Target, an ATP-dependent DNA helicase (possibly a single domain of it): MTETNRIEYKQELTEGLEKEVIAFLNYREGGIIYIGIDKTGNTYGLADSDSDQLKIKDRLKNNIKPSALGLFDIVSEEHEGKDIIKIIVASGPEKPYHLRKYGMSEKGGCFMRIGTAAEPMPQKMIDMLFSKRTRNSISKIRAAIQDLSFSQLKIYYEESGYKLGSAFAKNLELFY

Starting binder, a nanobody (VHH): EVQLVESGGGLVQAGGSLRLSCVASGITISDDQMAWYRQPPGNERDWVATILLEFTFYADSVKGRFTVSRDNAKNTLYLQMNSLEPEDTATYYCWDDKSNIWGQGTLVTVSS

This is the structural model for those sequences.
Amino acid sequence: MTETNRIEYKQELTEGLEKEVIAFLNYREGGIIYIGIDKTGNTYGLADSDSDQLKIKDRLKNNIKPSALGLFDIVSEEHEGKDIIKIIVASGPEKPYHLRKYGMSEKGGCFMRIGTAAEPMPQKMIDMLFSKRTRNSISKIRAAIQDLSFSQLKIYYEESGYKLGSAFAKNLELFY
Amino acid sequence: EVQLVESGGGLVQAGGSLRLSCVASGITISDDQMAWYRQPPGNERDWVATILLEFTFYADSVKGRFTVSRDNAKNTLYLQMNSLEPEDTATYYCWDDKSNIWGQGTLVTVSS
Repeated sequence: MTETNRIEYKQELTEGLEKEVIAFLNYREGGIIYIGIDKTGNTYGLADSDSDQLKIKDRLKNNIKPSALGLFDIVSEEHEGKDIIKIIVASGPEKPYHLRKYGMSEKGGCFMRIGTAAEPMPQKMIDMLFSKRTRNSISKIRAAIQDLSFSQLKIYYEESGYKLGSAFAKNLELFY
Repeated sequence: EVQLVESGGGLVQAGGSLRLSCVASGITISDDQMAWYRQPPGNERDWVATILLEFTFYADSVKGRFTVSRDNAKNTLYLQMNSLEPEDTATYYCWDDKSNIWGQGTLVTVSS
């Protein structure tokens, strides 16, 4: 068995790398990409794996939104006397991840792991994931506030850039 | 104990139809990504179709002929296979992503 839902083989570094990484960032368990191995699992090798590693790091740092920093690791390995690259990709906490240049759209920006491939993410799924991300951020703010005294809460909001009015505590009965 | 049990395979003539079932026990499948794979004789296991929430995805070789669906009340995944061709001959497996569990498979043979 060559590829799985969590393993992707690429013979060489190509323009399509970011979509595979994005699909794994958007997947529940992340995954691994091997560069220097063909689709049948045979070692092809890389001529200059050090150069390729630098290119990969630069591309993943700059071409994916939200930031993928801290969500991938790039490891050089030697297999059958040849250099290959292993990219370990974590499941991202801020789904949906997408190509910076194309935004959050089914036409080129968002990908998901389906079967053994990266597939374009349907717009409805993109919208659902983005809505969930926004709601979770609001919930995290509310949870942090619930454990503060009223004075500390006032200070917390002012340091976070909020302005408090006299009715703040009543409106914050969103402590629901 | 978690199990996936496929059924509905058999011998069918080309052009015919067959419906596969995958009954889950020990887990609830309603929110899981689930898929059908197939292993043709002497070949590796190939992806066929996936369902995730309300979304369905298909391998190019089966688009328009196969339909994956799920009945959450019966905790069962289905594959409706129409316009069957001899190349569809394989053992068909059900897979649940969350548990990473496979069924034992059901054989489909399509005669010309």

Residues are numbered sequentially along each chain, not by an antibody scheme. The site has two parts. In one, the binder's CDR2 and framework residue W47 meet a largely nonpolar target surface: strand residues M112 and I114, loop residues G115 and P122, and helix residues K124, M125 and M128. In the other, CDR3 meets the target's more polar loop residues N5, Y27 and R28.

All structures and changes in binding here are computed, and none is measured. Each round mutates the running best, which is initially the starting binder.

## Round 1: F57I

F57I likely disfavors complex formation, and strongly. The binder's F57, in CDR2, rests against target M112, I114 and P122. With isoleucine there, no reliable pose emerges. Both side chains are hydrophobic, so the smaller, branched one may simply fail to cover the surface as a flat ring does.

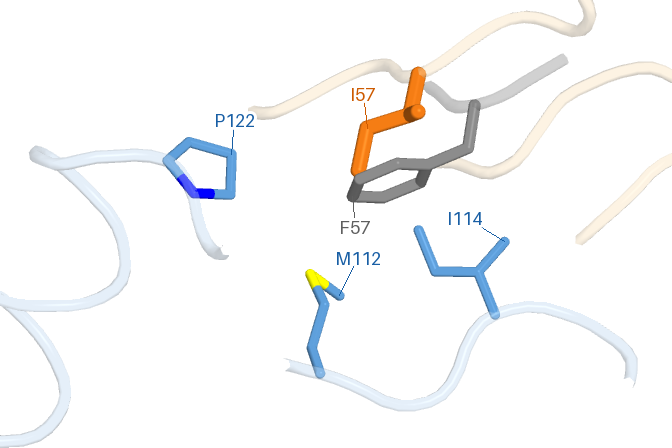
F57I beside target M112, I114 and P122, with the old side chain in gray, the new one in orange and target residues in blue. The close-ups each come from a single predicted structure, whose polar contacts are dashed; a bond that most other predictions lack is treated as absent in the text.

## Round 2: F57L

The predicted affinity of the F57L variant comes out far behind the running best. Leucine branches farther from the backbone than isoleucine, yet again the complex cannot be placed with confidence. The shared problem is plausibly the missing aromatic ring.

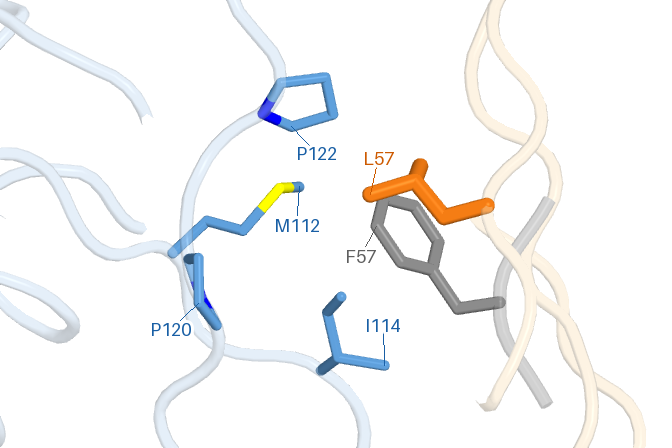
F57L with target M112, I114, P120 and P122.

## Round 3: D97T

D97T likely makes a much poorer binder than the running best. In CDR3, D97 packs against and hydrogen-bonds to target Y27, and holds target R28 through a salt bridge and a backbone hydrogen bond. Threonine yields no dependable pose, perhaps because its neutral hydroxyl cannot replace a carboxylate.

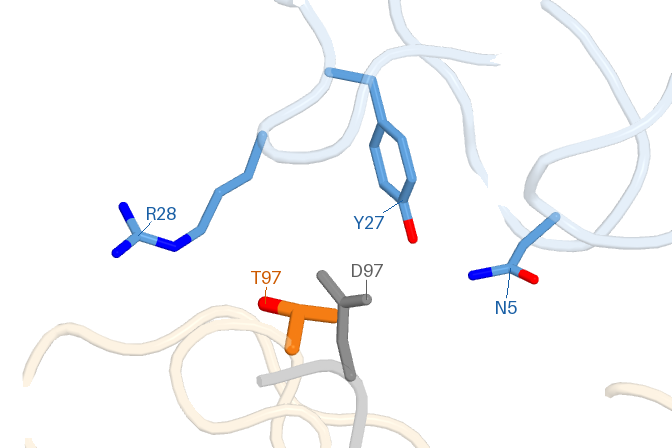
D97T with target N5, Y27 and R28.

## Round 4: W95T

The predicted effect of W95T on binding is strongly negative. The CDR3 tryptophan lies against target N5, whereas threonine keeps no consistent contact. The binder shifts, and its D97 loses the hydrogen bond to target Y27. The large indole may help position the neighboring loop.

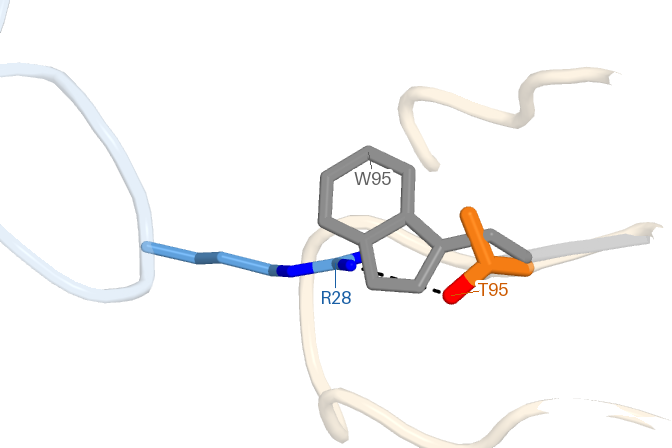
W95T near target R28, with the old binder laid onto the new pose.

## Round 5: T50L

Modelled affinity after T50L is reduced. This CDR2 position touches target I114 with either side chain, while binder E54 stops packing against target K124. Leucine finds no additional partner, and its bulk may nudge CDR2 out of place.

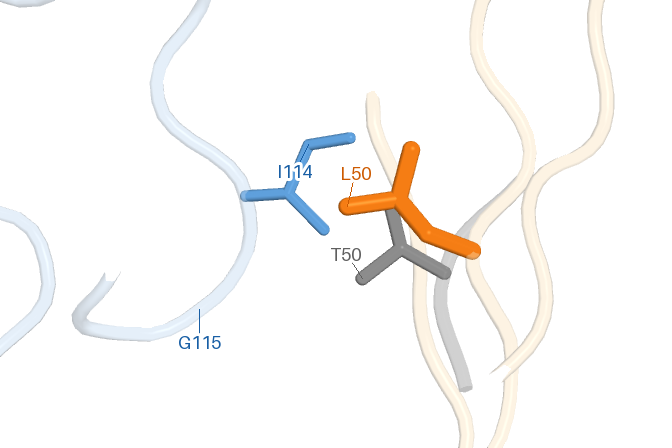
T50L with target I114 and G115.

## Round 6: F57Y

On this prediction, F57Y would make binding stronger, and it joins the running best. Tyrosine keeps the ring and adds a hydroxyl, though in this model it packs only against target I114.

Elsewhere, binder framework residue E44 gains a hydrogen bond to target T2, and binder L52 and L53 reach target M112 and K124, respectively. Binder E54 loses its packing on K124, and W95 its packing on N5. The benefit may come from this resettling, since no hydrogen bond appears for the hydroxyl itself.

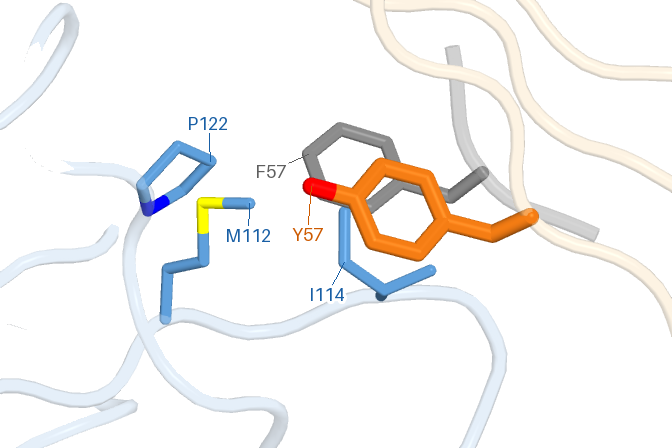
F57Y with target M112, I114 and P122.

## Round 7: D97V

D97V is predicted to disfavor complex formation heavily. Valine still lies against target Y27, but cannot hydrogen-bond to it as aspartate does. Binder Q33 gains a hydrogen bond to the backbone of target R113, and binder W95 returns to N5, without making up the loss. Nonpolar contact alone seems insufficient at 97.

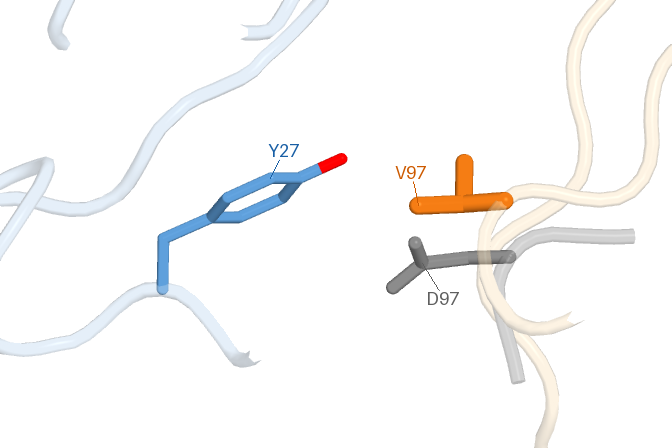
D97V with target Y27.

## Round 8: N100I

Set against the running best, the N100I variant comes out behind in computed affinity. The CDR3 asparagine only grazes target E29, while isoleucine packs against both R28 and E29. Binder L53 also reaches target M125, and binder W95 reaches Y27. However, D97 loses both its hydrogen bond and its packing with Y27, which may outweigh the added contact.

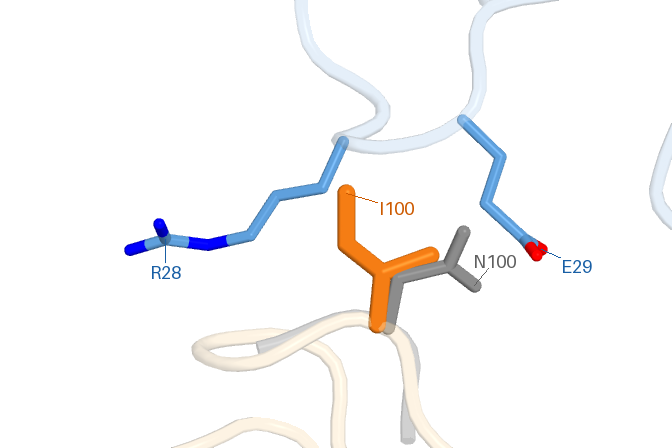
N100I with target R28 and E29, the old binder laid onto the new pose.

## Round 9: W95Q

With W95Q, the binder is likely poorer than the running best. By now W95 only brushes target N5 and Y27. Glutamine makes no lasting contact, and the pose moves, as it does with threonine. This suggests that tryptophan has a structural role beyond what it touches on the target.

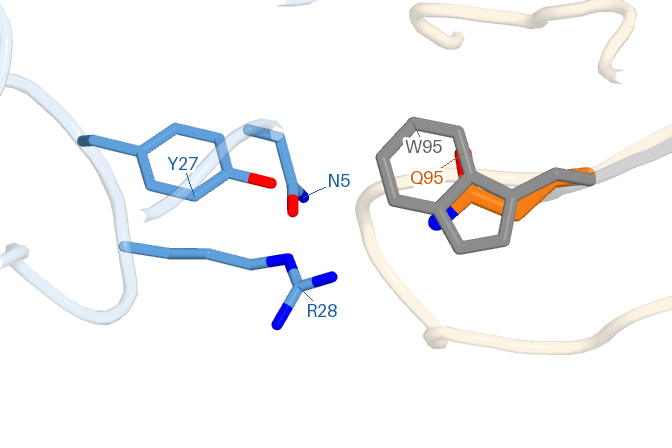
W95Q with target N5, Y27 and R28.

## Round 10: L53G

The expected effect of L53G on binding is negative. In CDR2, L53 lies against K124 and M128 on the target helix, and glycine has no side chain to do so. Binder L52 also loses target M112, although W95 regains N5. Lost hydrophobic cover and a more flexible loop could both contribute.

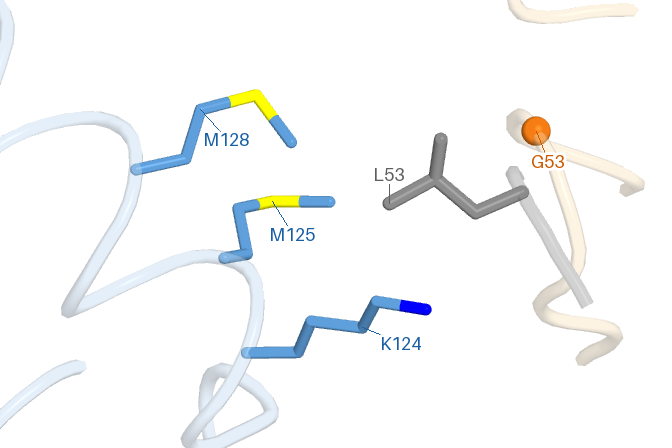
L53G with target K124, M125 and M128.

## Round 11: L52I

Predicted affinity improves after L52I, which is carried forward alongside F57Y. Leucine at this CDR2 position touches target M112 and M125, while isoleucine keeps only M125. The contacts do not explain the gain. One possibility is that branching next to the backbone steadies the loop.

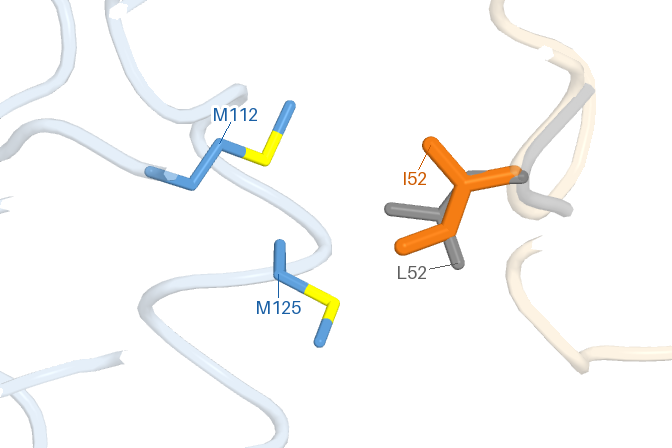
L52I with target M112 and M125.

## Round 12: F55Y

By this prediction, F55Y would leave binding about the same, so the running best keeps F55. Either ring at this CDR2 position packs against target P122 and K124. The added hydroxyl seems to be accommodated without finding a partner.

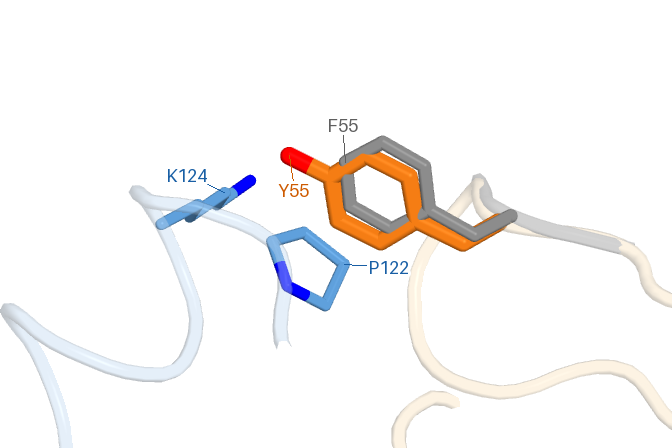
F55Y with target P122 and K124.

## Round 13: W95Y

W95Y likely disfavors complex formation. Tyrosine trades tryptophan's light contact with target N5 and Y27 for a hydrogen bond to target R28. With threonine, glutamine and tyrosine all falling short, the size and shape of the indole appear to matter more than a polar group.

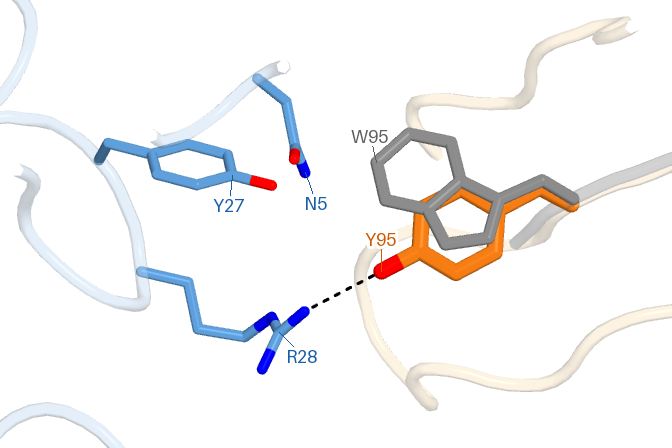
W95Y with target N5, Y27 and R28.

## Round 14: K98Y

In modelled affinity, the K98Y variant trails the running best. The CDR3 lysine makes only glancing contact with target R28, and the same is true of tyrosine. These contacts leave the decline unexplained.

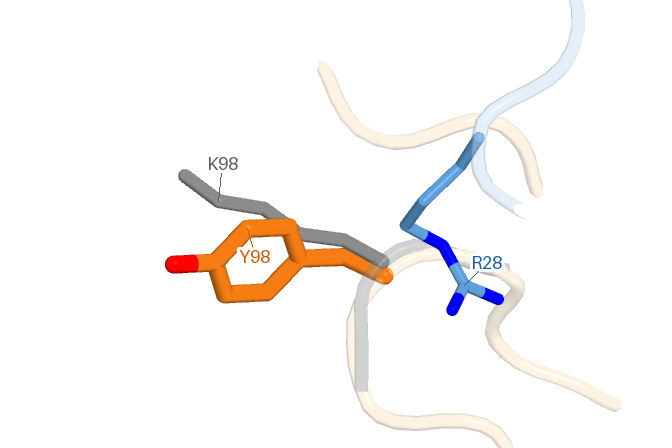
K98Y with target R28.

## Round 15: D97G

D97G is expected to give a far poorer binder than the running best. Here aspartate has its full set of interactions with target Y27 and R28, including the salt bridge, while glycine hardly reaches R28. All three replacements at 97 remove the carboxylate and fare much worse, which points to that group as an anchor.

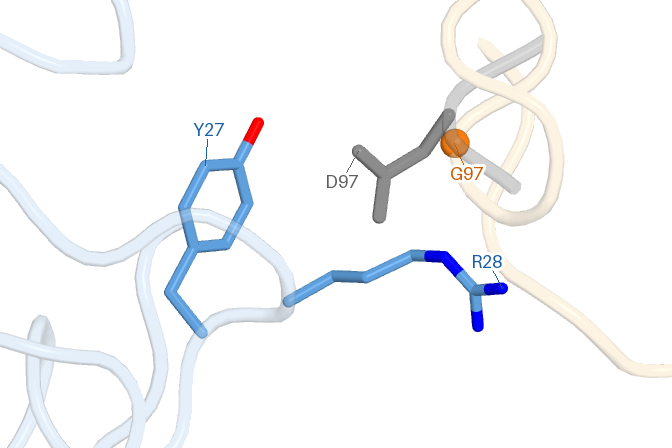
D97G with target Y27 and R28.

## Round 16: K98W

The computed effect of K98W on binding is sharply negative. Where lysine skims target R28, tryptophan packs against it and forms a backbone hydrogen bond with it. Binder Q33 also gains a hydrogen bond to the backbone of target R113. The added contacts cannot account for the decline. Since tyrosine also loses ground, this position may prefer a flexible, charged side chain to a ring.

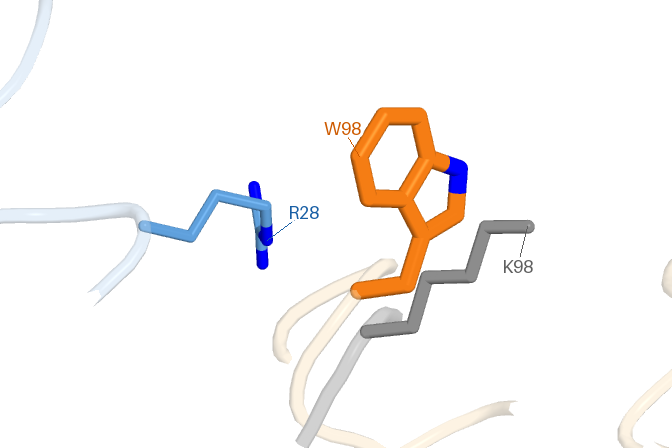
K98W with target R28.

## What the predictions favor

The best design overall carries F57Y and L52I: EVQLVESGGGLVQAGGSLRLSCVASGITISDDQMAWYRQPPGNERDWVATIILEFTYYADSVKGRFTVSRDNAKNTLYLQMNSLEPEDTATYYCWDDKSNIWGQGTLVTVSS

It is predicted to bind better than the starting nanobody, and its modelled interface is of moderate confidence.

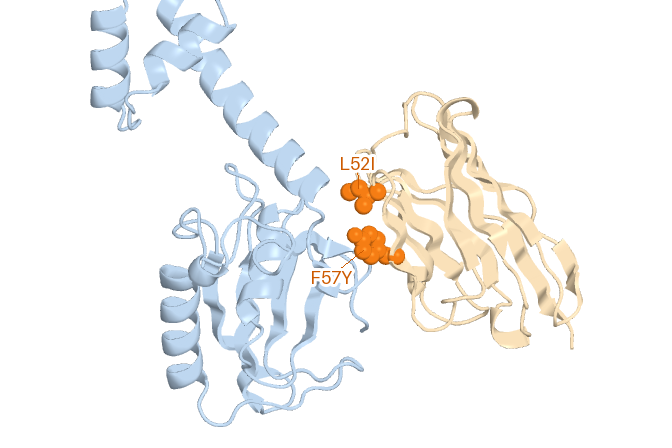
The whole final complex, with the target in pale blue, the binder in pale orange and the side chains that differ from the start as orange spheres.

On the nonpolar surface, the predictions favor an aromatic ring at binder position 57, preferably tyrosine, which in the final model lies against target M112, I114 and E119. They favor isoleucine over leucine at 52, against M125, and retaining leucine at 53, against K124, M125 and M128. Either phenylalanine or tyrosine suits 55, and threonine is preferred to leucine at 50. Binder W47 on target I114 and G115, the E54 salt bridge to K124 and the E44 hydrogen bond to T2 complete the modelled contacts outside CDR3, but are never tested by mutation.

At the polar loops, the predictions favor aspartate at binder position 97, engaging both target Y27 and R28, with W95, K98 and N100 retained around it. They disfavor aliphatic replacements at 57, glycine at 53, smaller residues at 95, aromatic rings at 98, and any added contact that costs D97 its hold on the target.